# Side-chain changes in a minibinder against a COQ10 START domain protein

The target was the coenzyme Q-binding protein COQ10 START domain-containing protein from a BD1-7 clade bacterium.

Target sequence: MPLHYIEERTIDAPAETVFDVIADFPNYAEWNPWIERVEGKPEPGADLVVDSVMGNRRPKFRHRMLTADRPYVFHWCDLGWFTLFAKGERKRTIEPVTDIQCVYRVELNVTGSGSGLASLFFGKFMKNGLNGEASGLKTRAEQLHKQA

Starting binder sequence: PSLREQIAPLRREYLRRMEPLERDGRRRLAAQSAEAARNGSSADELFDRLEPIGAEYNRDADRVGREFDEQVARLL

All structures and effects described here were computed from models of the binding interface, not measured.

## 1. Arg26Ser and Glu67Ile

In the binder's first helix, Arg26 lay against target Leu84; in its second, Glu67 made no lasting contact. The variant was predicted to leave binding essentially unchanged and was not kept. Ser26 only grazed Leu84 and Ile67 stayed clear of the target, suggesting that neither original side chain was essential.

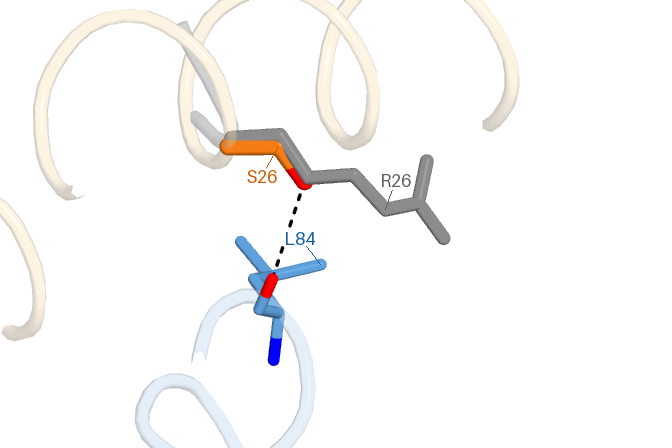
Arg26Ser beside target Leu84, with the old side chain gray, the new one orange and target residues blue. Throughout, dashed lines are the polar contacts of just the one model drawn; the text follows the consensus of the predictions, so the two can differ.

## 2. Ala34Gly and Asn58Phe

Binder Ala34 brushed target Leu117, while Asn58, in the second helix, touched target Arg62 and Trp81 and hydrogen-bonded to the Trp81 backbone. These changes were predicted to impair binding greatly. Phe58 added contact with target Gly80 but could not form the hydrogen bond, and binder Phe47 lost target Met54. The missing bond may have mattered, as may glycine's tendency to loosen a helix.

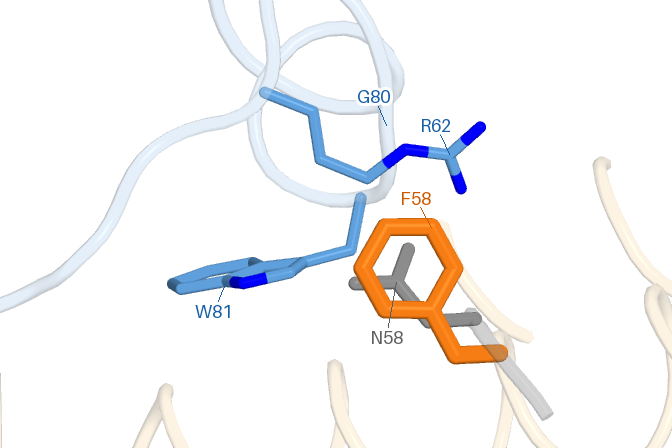
Asn58Phe with target Arg62, Gly80 and Trp81.

## 3. Ala55Leu and Asn58Glu

Binder Ala55, which skimmed target Trp81, was changed together with the hydrogen-bonding Asn58. The pair was predicted to improve binding, and this variant became the parent sequence. Glu58 retained the backbone bond and added a salt bridge to target Arg62, while binder Glu51 gained contact with Trp81. Leu55 remained peripheral. Charge pairing offered a plausible explanation, although neither change was tested alone.

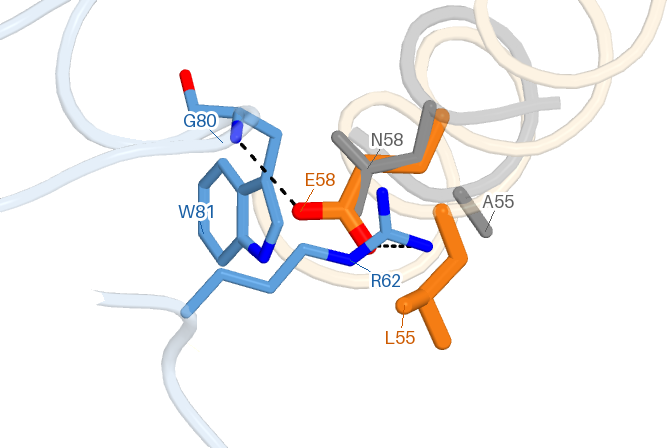
Asn58Glu and Ala55Leu with target Arg62, Gly80 and Trp81.

## 4. Phe47Trp

Phe47, in the binder's second helix, nestled among target Met54, Arg57, Pro59, Phe61, Trp81 and Phe122. Tryptophan was predicted to make little difference to binding, so the parent sequence stood. The larger ring kept every neighbor and also reached target Phe82, apparently fitting without any net benefit.

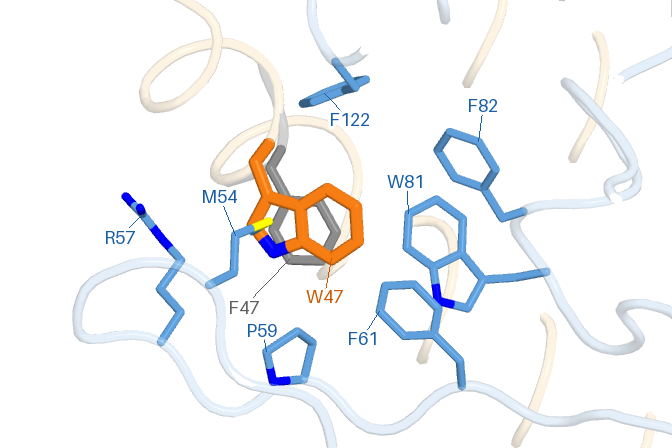
Phe47Trp among target Met54, Arg57, Pro59, Phe61, Trp81, Phe82 and Phe122.

## 5. Leu46Trp and Tyr57Arg

In the second helix, binder Leu46 rested on target Phe121 and Phe122, and binder Tyr57 on target Trp81 and Leu84. Changing both was predicted to impair binding severely. Trp46 extended to target Phe82, Phe85 and Ala118, but the binder's new Arg57 lost Trp81. The extra contacts perhaps reflected crowding, or failed to offset replacing an aromatic ring with a charge beside a hydrophobic surface.

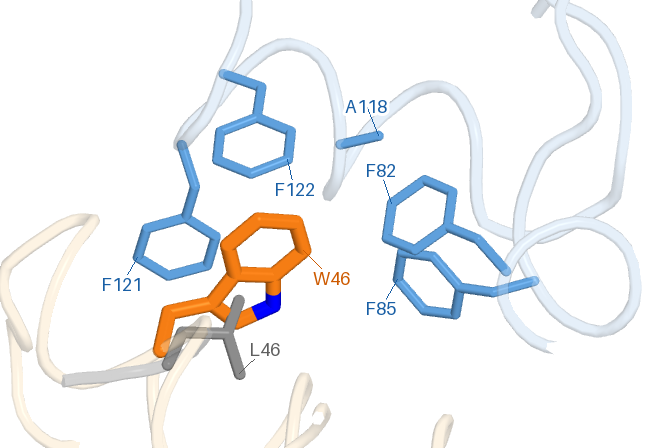
Leu46Trp with target Phe82, Phe85, Ala118, Phe121 and Phe122.

## 6. Glu58Val and Asp62Thr

Binder Glu58 and Asp62 both formed salt bridges with target Arg62, and Glu58 also bonded to the Trp81 backbone. The variant was predicted to impair binding. Val58 merely touched Trp81, Thr62 had no stable partner, and binder Asp44 no longer packed against target Arg57. Removing both salt bridges and the hydrogen bond probably explained the decline.

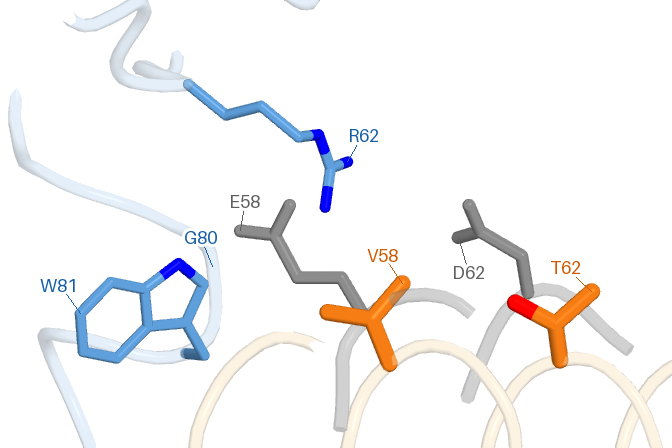
Glu58Val and Asp62Thr with target Arg62, Gly80 and Trp81.

## 7. Leu29Tyr and Ala34Ser

Along the first helix, binder Leu29 contacted target Trp81 and Leu84, and Ala34 lightly touched target Leu117. Together, the changes were predicted to impair binding markedly. Tyr29 kept both neighbors, added target Phe85 and hydrogen-bonded to the Trp81 backbone, while Ser34 lost its slight contact. These contacts did not explain the outcome.

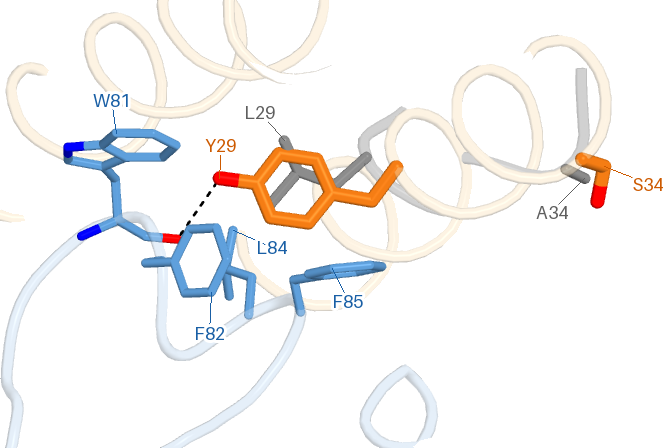
Leu29Tyr and Ala34Ser with target Trp81, Phe82, Leu84 and Phe85.

## 8. Ala36Val and Leu46Gln

Binder Ala36 and Leu46 met target Phe121 from different helices, with Leu46 also covering Phe122. A large impairment of binding was predicted. Val36 made no steady contact, and Gln46 retained only Phe121. A polar amide probably suited these rings poorly, though the branched valine may also have contributed.

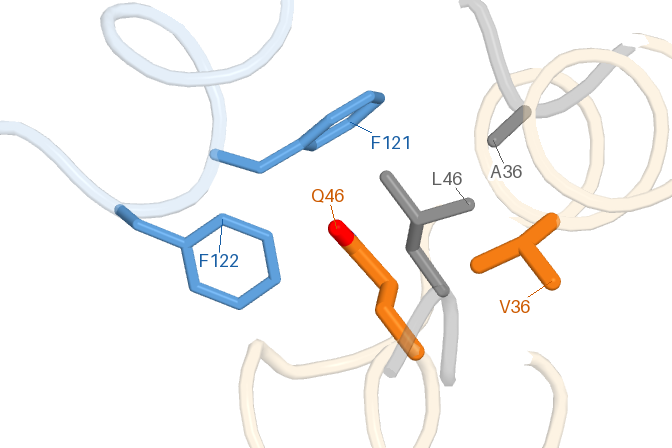
Leu46Gln and Ala36Val beside target Phe121 and Phe122.

## 9. Arg26Met and Gly54Pro

Binder Arg26 leaned on target Leu84, and Gly54, within the second helix, just reached target Trp81. This combination was predicted to impair binding greatly. The binder could not be placed reliably, leaving its contacts uncertain. Proline, which disrupts helical hydrogen bonding, was a plausible cause.

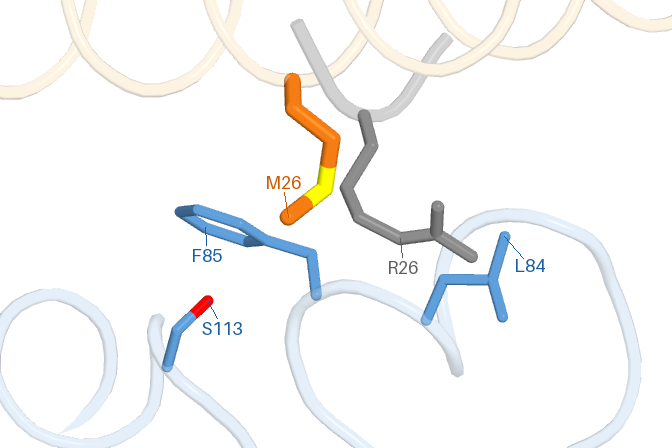
Arg26Met with target Leu84, Phe85 and Ser113.

## 10. Ala43Met and Gly54Asn

Binder Ala43 sat against target Phe121 and Phe122, and Gly54 lay near target Trp81. Here too, the changes were predicted to impair binding severely, and no trustworthy arrangement of the complex emerged. Either small residue may have occupied a space too tight for a larger one.

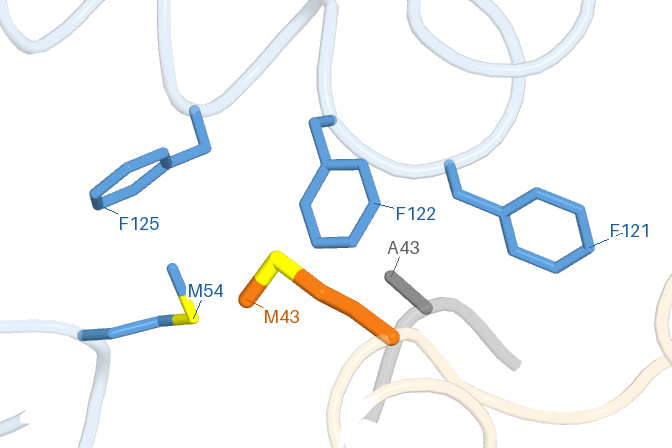
Ala43Met with target Met54, Phe121, Phe122 and Phe125.

## 11. Ser33Gly and Phe47Trp

Binder Ser33, in the first helix, contacted target Phe85, while Phe47 occupied the cluster around target Trp81. The variant was predicted to improve binding and replaced the parent sequence. Trp47 again reached target Phe82, and Gly33 lightly touched target Phe85, Leu117 and Phe121. Binder Leu29 gained Phe85, and Leu50 gained target Phe122. Because Phe47Trp alone had been neutral, the gain seemed to require Gly33, by itself or with the tryptophan, perhaps because it let the hydrophobic surfaces settle together.

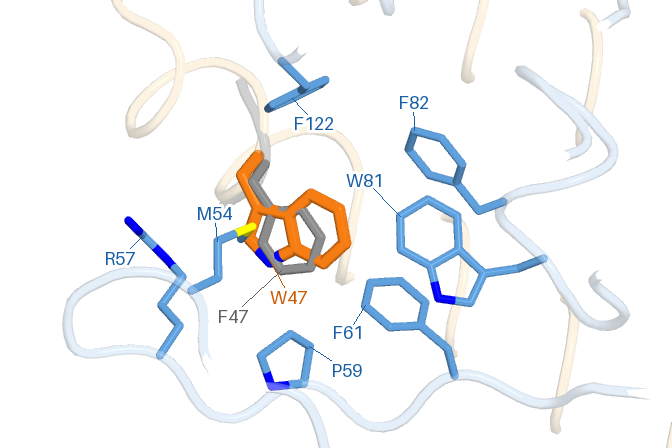
Phe47Trp among target Met54, Arg57, Pro59, Phe61, Trp81, Phe82 and Phe122.

## 12. Arg26Ile and Ala36Trp

Binder Arg26 adjoined target Leu84, and Ala36 adjoined target Phe121. Replacing them was predicted to impair binding substantially. Ile26 added target Phe85 and Trp36 kept Phe121, but binder Leu29 lost Leu84, and both Ala43 and Leu46 lost target Phe122. The new side chains may have displaced the surrounding packing.

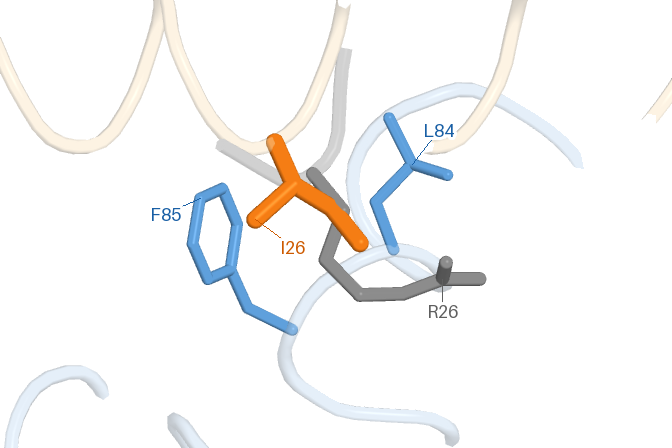
Arg26Ile beside target Leu84 and Phe85.

## 13. Tyr57Gln and Glu58Arg

Binder Tyr57 covered target Trp81 and Leu84, while Glu58 bonded to target Arg62 and the Trp81 backbone. The predicted effect was a severe impairment of binding. Both new residues lost Trp81, and binder Arg58 brought a positive charge close to target Arg62. Repulsion and lost aromatic packing were both likely contributors.

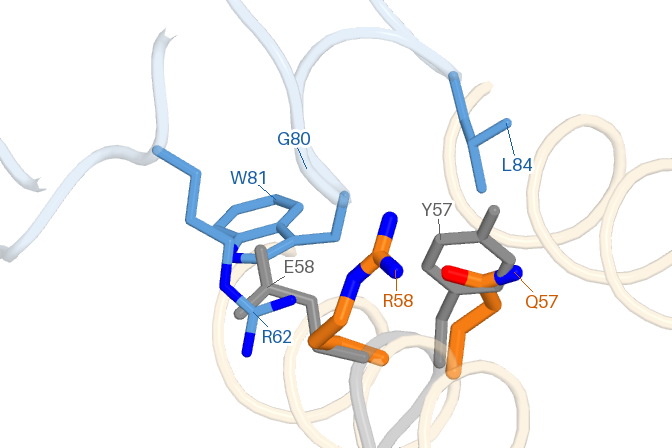
Glu58Arg and Tyr57Gln with target Arg62, Gly80, Trp81 and Leu84.

## 14. Ala36Lys

The methyl group of binder Ala36 rested on target Phe121. This single change was predicted to impair binding greatly. Lys36 still touched Phe121, and binder Arg26 gained a hydrogen bond to the target Leu84 backbone, but binder Ala43 lost target Phe122. As that contact had also disappeared with Trp36, the position appeared to have little room, and a charge probably suited it poorly.

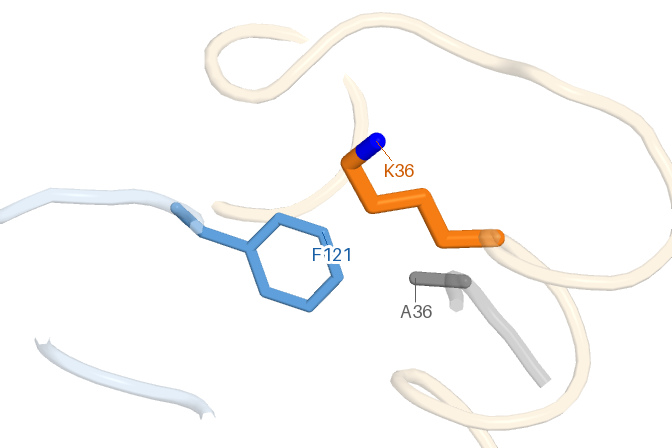
Ala36Lys beside target Phe121.

## 15. Leu46Glu and Asp48His

Binder Leu46 lay on target Phe121 and Phe122, and Asp48 formed a salt bridge with target Arg57. The two changes were predicted to impair binding sharply. Glu46 held a carboxylate against both rings, His48 touched Arg57 without the salt bridge, and binder Glu58 stopped packing against target Arg62. Both the partly buried charge and the lost ion pair could have been costly.

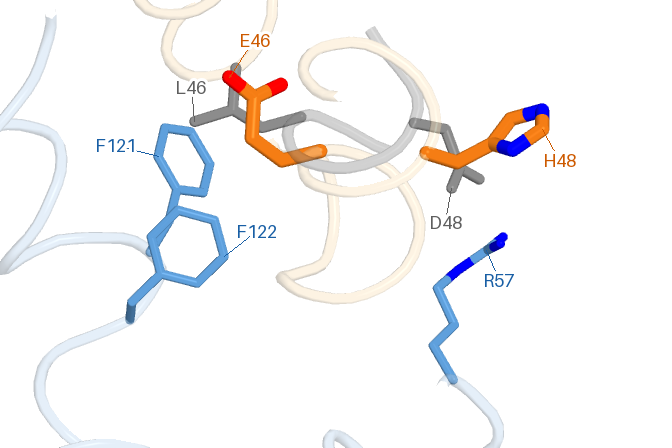
Leu46Glu and Asp48His with target Arg57, Phe121 and Phe122.

## 16. Leu50Met

Leu50, in the binder's second helix, contacted target Trp81 and Phe122. Methionine was predicted to improve binding and was carried into the parent sequence. Met50 kept Trp81 and exchanged Phe122 for target Phe82 and Phe85. Its flexible, unbranched side chain probably fitted better among these rings.

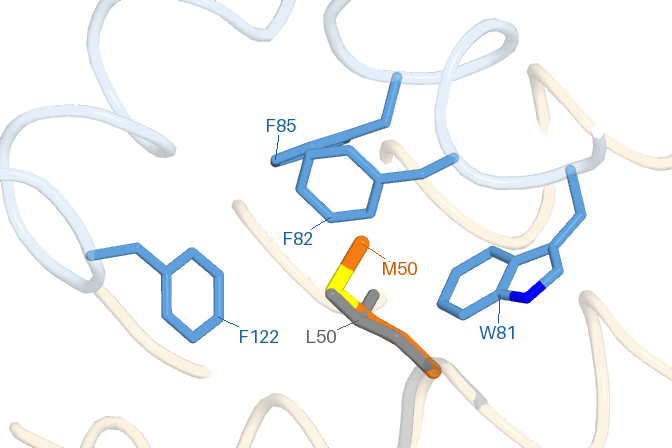
Leu50Met with target Trp81, Phe82, Phe85 and Phe122.

## 17. Ala36Val and Leu55Pro

Binder Ala36 abutted target Phe121, and Leu55 made glancing contact with target Trp81. The variant was predicted to impair binding considerably. Val36 kept Phe121 and Pro55 packed against Trp81, but binder Glu51 lost Trp81. Proline may have distorted the second helix, and valine may have been too bulky.

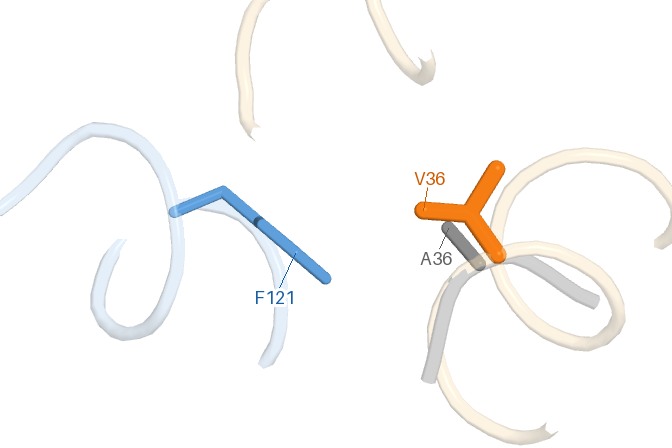
Ala36Val beside target Phe121.

## The final design and the target's preferences

The best design, variant 16, carried Ser33Gly, Phe47Trp, Leu50Met, Ala55Leu and Asn58Glu. Its interface was modelled with confidence, and it was predicted to bind far better than the starting binder.

Final binder sequence: PSLREQIAPLRREYLRRMEPLERDGRRRLAAQGAEAARNGSSADELWDRMEPIGLEYERDADRVGREFDEQVARLL

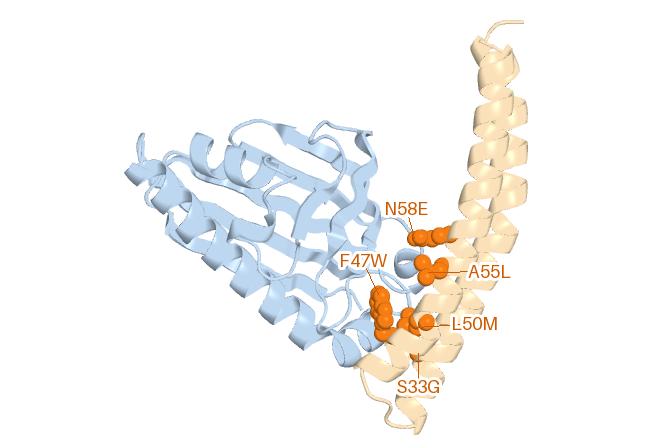
The final complex, with the target pale blue, the binder pale orange and side chains differing from the start as orange spheres.

The predictions favored hydrophobic coverage of target Trp81, Phe82, Leu84, Phe85, Phe121 and Phe122. The binder supplied this through leucines at 29 and 46, a large aromatic residue at 47, a flexible methionine at 50 and tyrosine at 57. Small residues were favored at binder positions 33 and 36 and, less certainly, at 43 and 54. Acidic side chains suited the target's arginines, with binder Asp44 and Asp48 facing target Arg57, and binder Glu58 and Asp62 facing target Arg62. Glu58 also preserved the hydrogen bond to the Trp81 backbone.

The predictions argued against enlarging binder Ala36. Mostly on the evidence of paired changes, they also disfavored polar or very bulky residues at binder position 46, loss of the ring at 57, a positive charge near target Arg62 and proline within the second helix. Additional contacts did not by themselves ensure better predicted binding.